Interviewer: The target is a NIPSNAP family protein from Pseudomonadota: MIVEQRTYTLHPGRGPDYLAIYGEETYAASQRILGNMIGVFTTEIGELNQFITMVAYDSWEERAERRRQLRADPAYLRYSPQVRPMIVRQESKILIPAPFAPLK

The starting binder is a nanobody, numbered sequentially along its chain: QVQLQESGGGLVQPGGSLRLSCAASGLTSSIVEASWYRQAPGKERELVATTDYEVNINQYADSVKGRFTISRDNAKNTVSLQMNSLKPEDTAVYYCNLEAEGRGTYRNYWGQGTQVTVSS

How does it sit?

Designer: All structures and binding outcomes here are computed predictions, not measurements. The binder covers a helical patch and a neighbouring strand. Its Glu33 and Glu99 form salt bridges with target Arg84, and its Asp52 and Glu99 with target Arg71. Framework residues Tyr37, Leu47 and Trp110 cover the area around target Pro81 and Pro85, while CDR3 reaches target Gln90. This design is our first baseline.

Interviewer: Edits are always to the binder. What about glycine 102 to glutamate, at a CDR3 position with no steady contact?

Designer: The modelled interaction is essentially unchanged. Glutamate finds no partner either, so the baseline stays.

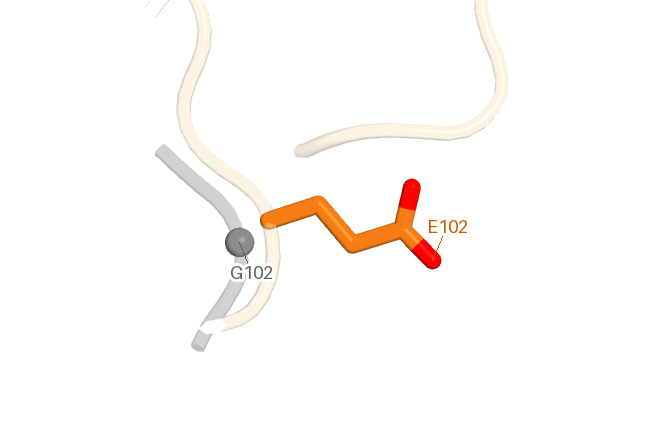
Glycine 102 to glutamate, with no target residue near enough to draw; close-ups show old side chains gray, new ones orange and target residues blue. Here and below, any dashes link polar atoms that lie close in one sampled model; the description keeps to bonds found in a majority of the models.

Interviewer: In CDR2, aspartate 52 to proline and glutamine 59 to phenylalanine? They meet target Arg71 and Leu77, respectively.

Designer: The mutant underperforms in silico and cannot be placed reliably. Proline removes a charge and constrains the backbone, but either edit could be responsible.

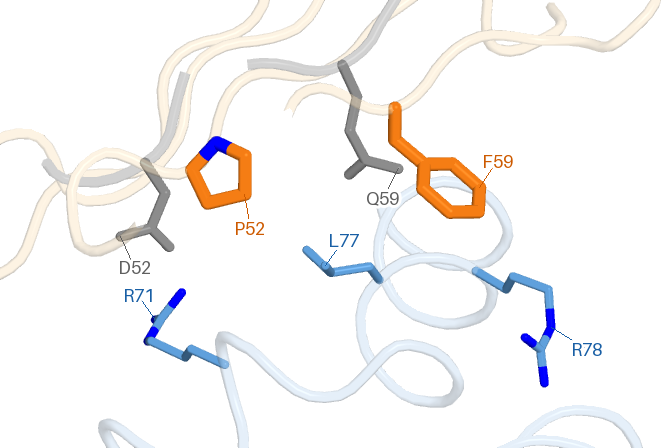
Aspartate 52 to proline and glutamine 59 to phenylalanine, with target Arg71, Leu77 and Arg78.

Interviewer: Asparagine 97 to serine, where CDR3 rests against target Arg84?

Designer: Predicted binding holds level. The shorter serine only grazes Arg84, suggesting asparagine's contact contributes little.

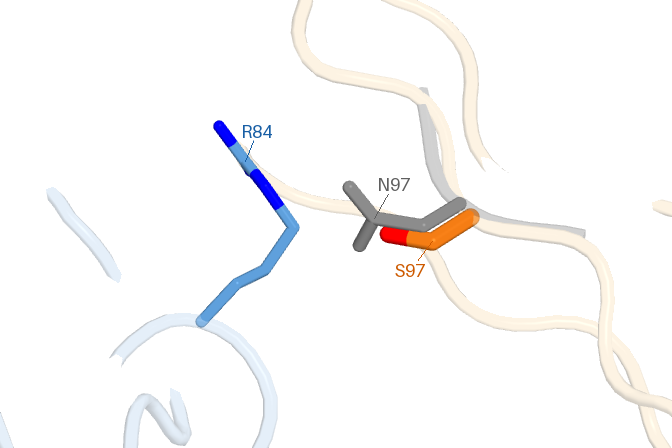
Asparagine 97 to serine, with target Arg84.

Interviewer: Glutamate 33 to aspartate, tyrosine 106 to glycine and asparagine 108 to glutamate? Glu33 in CDR1 pairs with target Arg84. In CDR3, Tyr106 contacts target Arg6 and Gln90, and Asn108 hydrogen-bonds to Arg84 and Gln90.

Designer: The modelled interaction gets weaker, and the pose is uncertain. Shortening an acid, deleting a ring and adding a charge together leaves no single culprit.

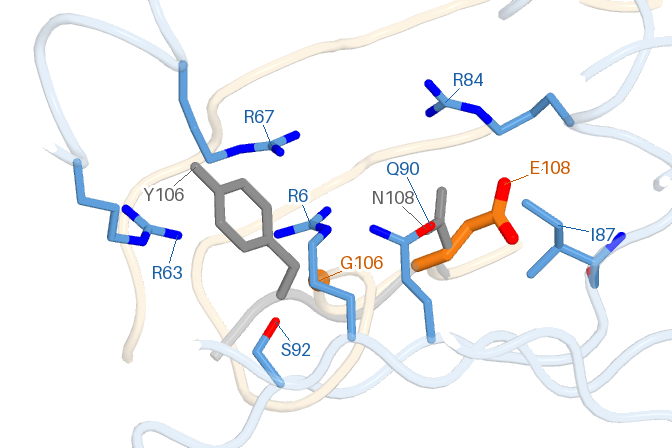
Tyrosine 106 to glycine and asparagine 108 to glutamate, overlaid on the baseline pose, near target Arg6, Arg84 and Gln90.

Interviewer: Glutamate 33 to phenylalanine, replacing that Arg84 partner, with arginine 107 to tyrosine? Arg107 brushes target Gln90 and Glu91.

Designer: It draws level in silico, so neither edit is kept. Phe33 lies against target Arg71 and Arg84, while Tyr107 has no steady contact. Rings can stack on arginine, perhaps offsetting the lost charge pairing.

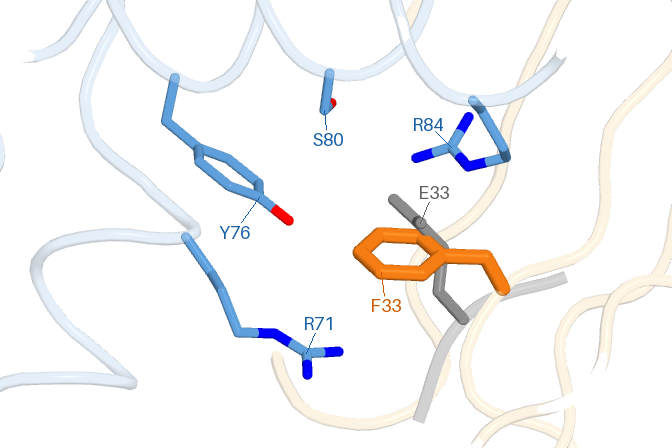
Glutamate 33 to phenylalanine, with target Arg71, Tyr76, Ser80 and Arg84.

Interviewer: Tyrosine 106 to leucine, at the contact with target Arg6 and Gln90?

Designer: The prediction hardly moves, though the pose is too uncertain to read. The ring seems dispensable, and the baseline stays.

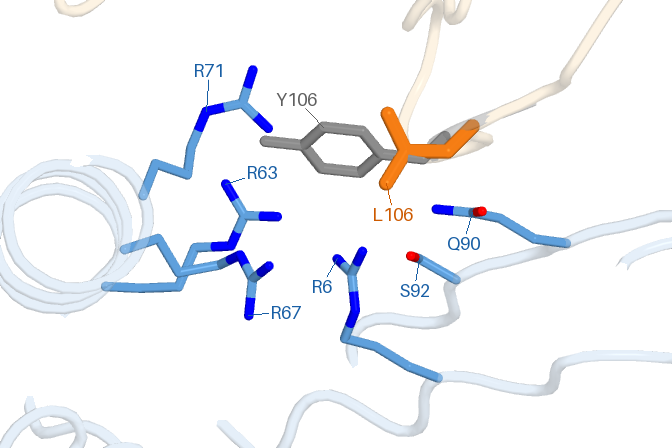
Tyrosine 106 to leucine, near target Arg6, Arg71 and Gln90.

Interviewer: Arginine 107 to tryptophan, from its glancing contact with target Gln90 and Glu91?

Designer: Another tie in silico. Tryptophan skims target Arg89. The binder's Tyr106 gains a backbone hydrogen bond with target Gln90, while its Glu99 loses target Arg71, so the changes may cancel.

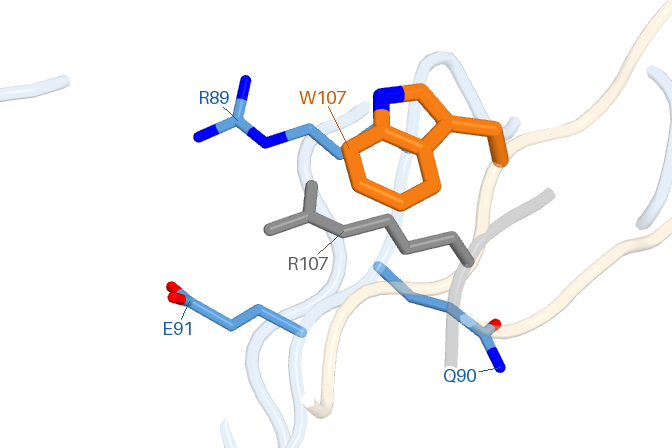
Arginine 107 to tryptophan, with target Arg89, Gln90 and Glu91.

Interviewer: In CDR2, glutamate 54 to glutamine and valine 55 to isoleucine? Glu54 grazes target Arg68 and Arg71, and Val55 meets target Ala72.

Designer: This pair underperforms in silico, with no dependable pose. Losing an acid beside arginines could hurt, as could the extra bulk.

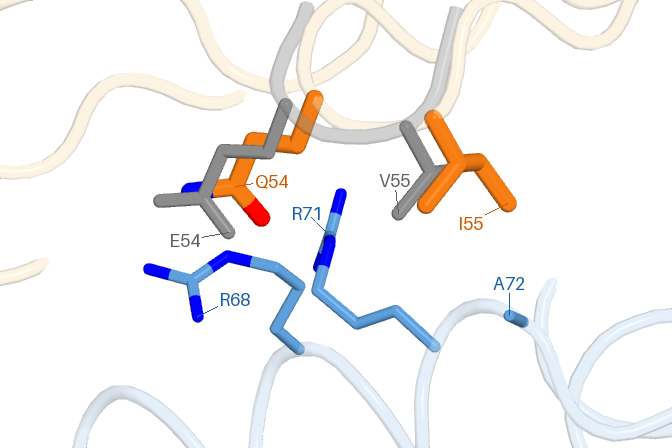
Glutamate 54 to glutamine and valine 55 to isoleucine, with target Arg68, Arg71 and Ala72.

Interviewer: Aspartate 52 to serine, arginine 103 to glutamine and glycine 104 to arginine? Asp52 pairs with target Arg71. The CDR3 residues brush target Trp60, and Gly104 also Ser92.

Designer: Computed binding stays about the same, so the baseline stands. The pose shifts, bringing Gln103 and Arg104 against Trp60. Ser52 only skims Arg71, but the binder's Glu101 now pairs with it, possibly compensating.

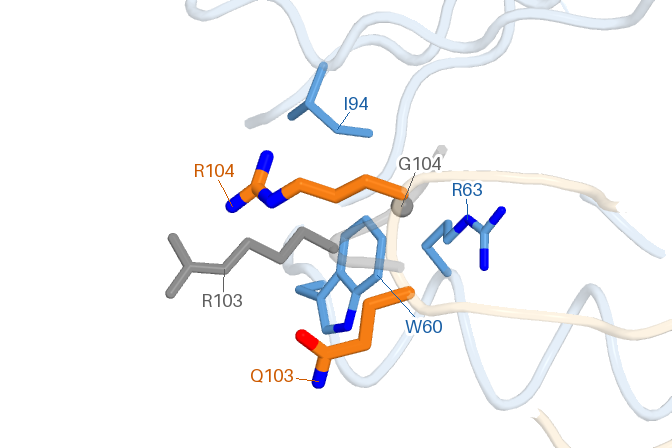
Arginine 103 to glutamine and glycine 104 to arginine, with target Trp60, Arg63 and Ile94.

Interviewer: Arginine 103 to glutamate, reversing the charge that brushes target Trp60?

Designer: It makes no real difference in silico. Glu103 has no steady contact, so charge here seems unimportant.

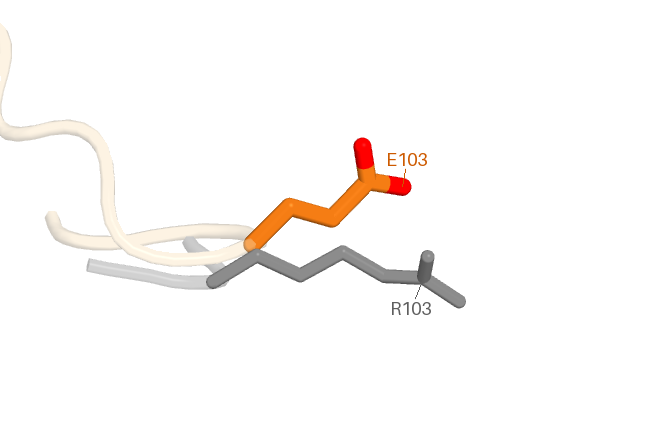
Arginine 103 to glutamate, with no target residue near enough to draw.

Interviewer: Tyrosine 106 to proline, again beside target Arg6 and Gln90?

Designer: The modelled interaction gets weaker, and placement is unreliable. Since leucine is tolerated, the backbone may be the issue: proline restricts it and has no amide hydrogen to offer the target strand.

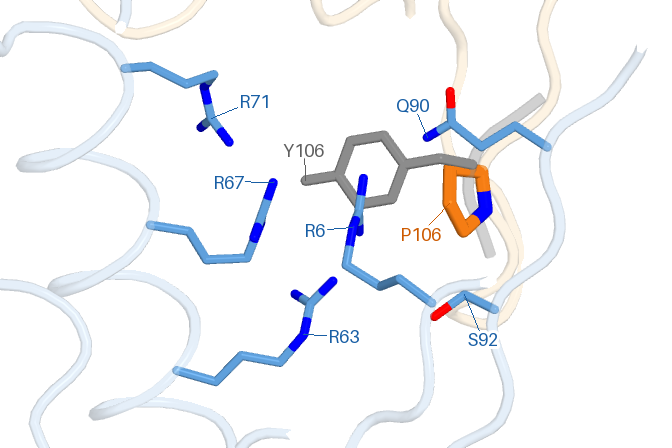
Tyrosine 106 to proline, near target Arg6, Arg71 and Gln90.

Interviewer: Serine 30 to threonine, tyrosine 106 to arginine and arginine 107 to tyrosine? Ser30 in CDR1 has no steady contact, Tyr106 meets target Arg6 and Gln90, and Arg107 grazes Gln90 and Glu91.

Designer: This mutant outperforms in silico and becomes the baseline. Thr30 stays free. Arg106 forms a backbone hydrogen bond with Gln90, despite sitting near the like charges of target Arg6 and Arg71. Tyr107 rests on target Arg89, and the binder's Ser35 and Tyr37 hydrogen-bond to target Arg84. Better seating along the strand may explain it, but no edit is isolated.

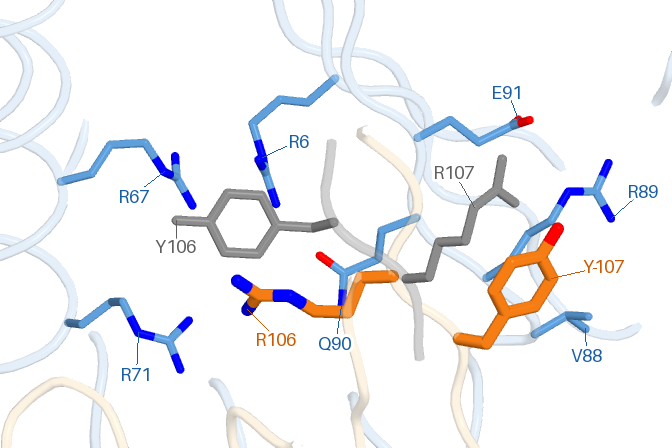
Tyrosine 106 to arginine and arginine 107 to tyrosine, with target Arg6, Arg71, Arg89 and Gln90.

Interviewer: Glutamate 33 to methionine, arginine 106 to leucine and tyrosine 107 to phenylalanine? Glu33 now bridges target Arg71 and Arg84, while the others hold Gln90 and Arg89.

Designer: It underperforms in silico, without a trustworthy pose. Every edit removes a polar group, but earlier mutants tolerate losing Glu33 or carrying Leu106, so the cause is unclear.

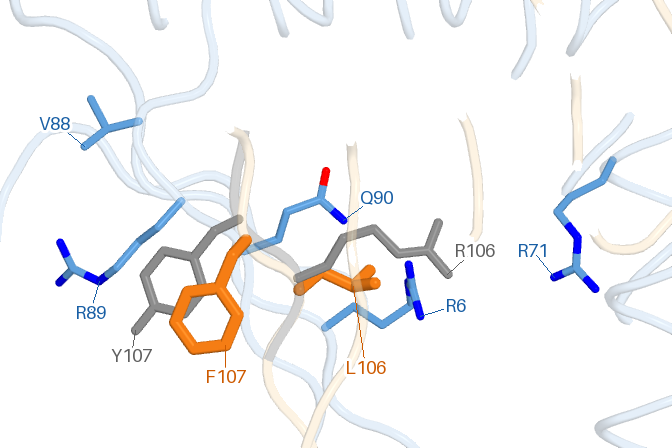
Arginine 106 to leucine and tyrosine 107 to phenylalanine, near target Arg6, Arg89 and Gln90.

Interviewer: Asparagine 108 to phenylalanine? Asn108 now hydrogen-bonds to the target backbone at Ile87 and Val88.

Designer: The modelled interaction gets stronger, and the edit is kept. The ring nestles against target Arg84, Ile87 and Arg89. Arginine has a long hydrocarbon stem, so together they probably offer a surface worth covering with a nonpolar group.

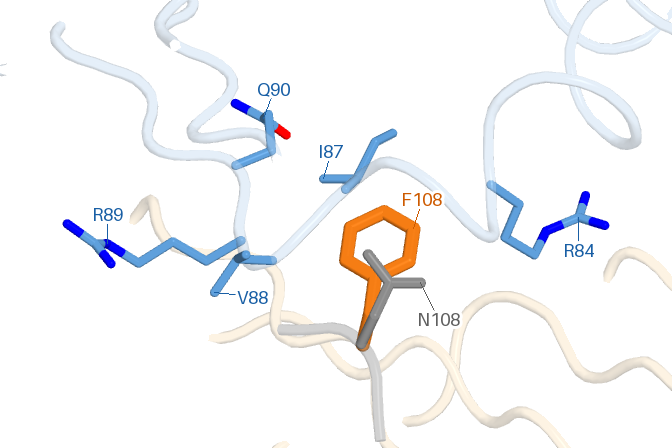
Asparagine 108 to phenylalanine, with target Arg84, Ile87 and Arg89.

Interviewer: Threonine 105 to methionine, where CDR3 now leans on target Glu91?

Designer: That outperforms in silico and joins the baseline. Methionine spans target Arg89 and Glu91, its length probably letting it cover both stems. The binder's Trp110 also picks up target Arg84.

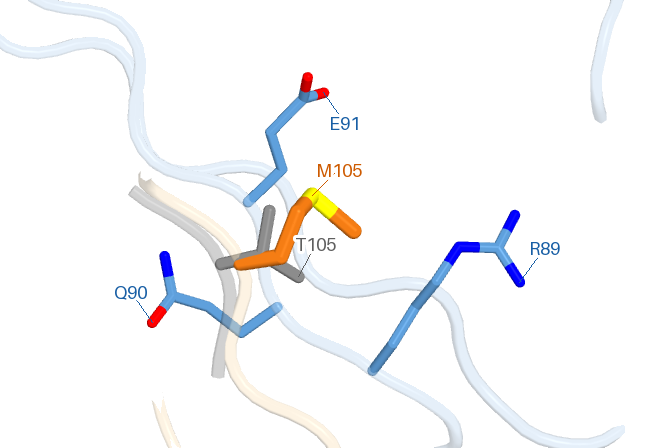
Threonine 105 to methionine, with target Arg89, Gln90 and Glu91.

Interviewer: Threonine 50 to serine, tyrosine 107 to lysine and phenylalanine 108 to leucine? Thr50 in CDR2 grazes target Arg84, Tyr107 covers Arg89, and Phe108 meets Arg84, Ile87 and Arg89.

Designer: Predicted binding weakens. Ser50 loses contact. Lys107 only brushes Arg89, a like charge, and both Leu108 and Met105 miss it. Uncovering Arg89 is a plausible cause, though the binder's Ser35 and Tyr37 also lose their bonds to Arg84.

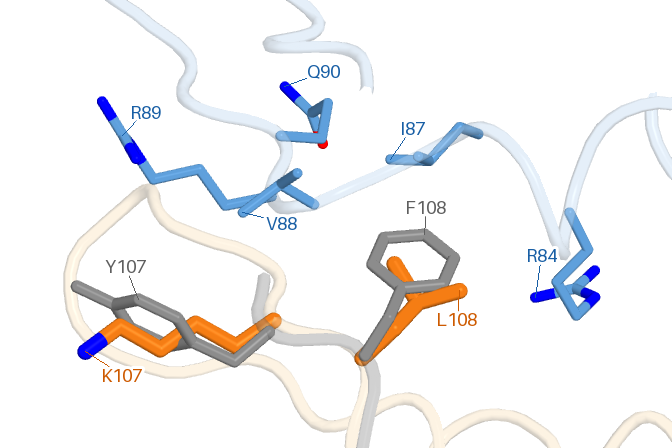
Tyrosine 107 to lysine and phenylalanine 108 to leucine, with target Arg84, Ile87 and Arg89.

Interviewer: Methionine 105 to serine, at the contact with target Arg89 and Glu91?

Designer: The modelled interaction gets far weaker. Serine just grazes target Gln90 and Glu91. With methionine also ahead of threonine, this position appears to reward reach and nonpolar surface.

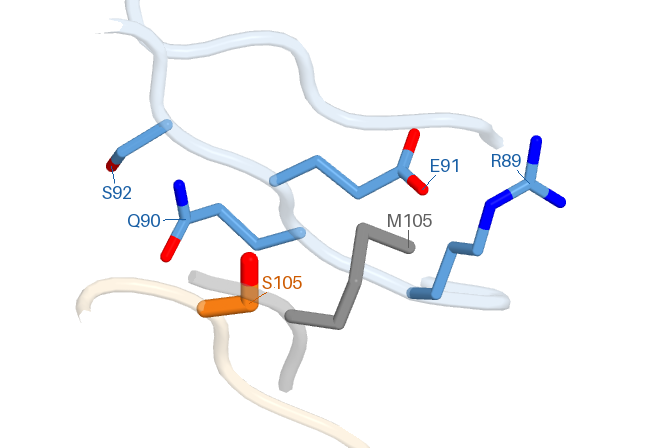
Methionine 105 to serine, with target Arg89, Gln90, Glu91 and Ser92.

Interviewer: Valine 55 to threonine and asparagine 97 to leucine? Val55 now touches target Arg68, and Asn97 touches Arg84.

Designer: The mutant outperforms in silico, and both edits stay. Thr55 meets target Arg71. Leu97 lies against Arg84, which loses its contacts with the binder's Ser35, Tyr37 and Trp110. Leucine may suit the arginine stem, but the credit cannot be divided.

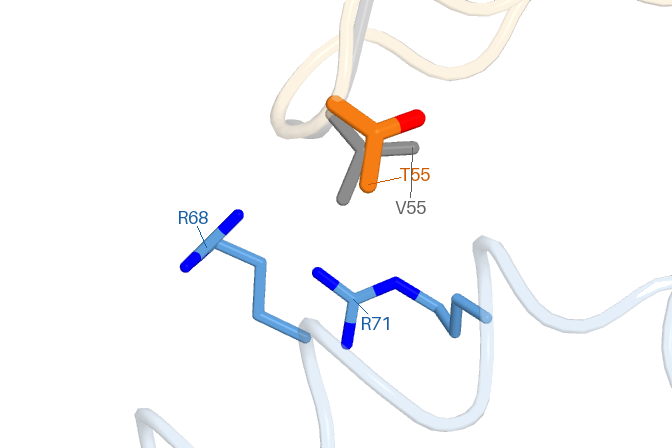
Valine 55 to threonine, with target Arg68 and Arg71.

Interviewer: Which design is best overall?

Designer: That last mutant, which far outperforms the start in silico and has a confidently predicted interface: QVQLQESGGGLVQPGGSLRLSCAASGLTSTIVEASWYRQAPGKERELVATTDYETNINQYADSVKGRFTISRDNAKNTVSLQMNSLKPEDTAVYYCLLEAEGRGMRYFYWGQGTQVTVSS

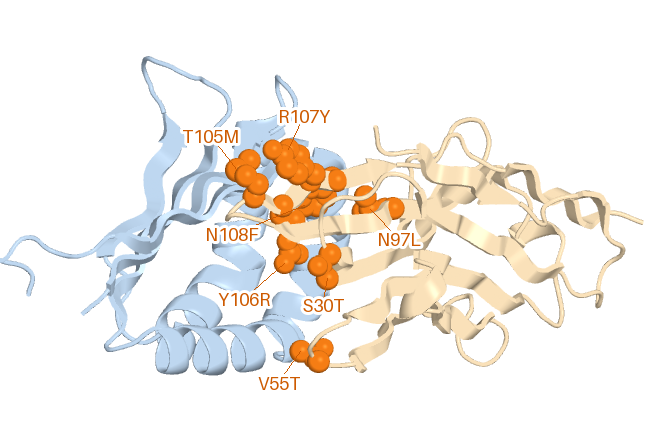
The final complex, with the target pale blue, the binder pale orange and side chains that differ from the start as orange spheres.

Interviewer: What does this target want from a binder?

Designer: The predictions favor acids around its helical arginines and large nonpolar side chains along its strand. Binder Glu33 and Glu99 pair with target Arg84, and Asp52 and Glu54 with target Arg71, although Glu33 and Asp52 prove replaceable in some combinations. Framework Tyr37, Leu47 and Trp110 cover the target's prolines.

The clearest support is for long Met105 and aromatic Phe108, which join Tyr107 around target Arg89. The binder's backbone at 104 and 106 bonds to target Ser92 and Gln90. Thr55 and Leu97 are favored as a pair, while charge at 102 and 103 matters little.

The predictions argue against proline at 106, a small polar residue at 105, and combinations that leave Arg89 uncovered.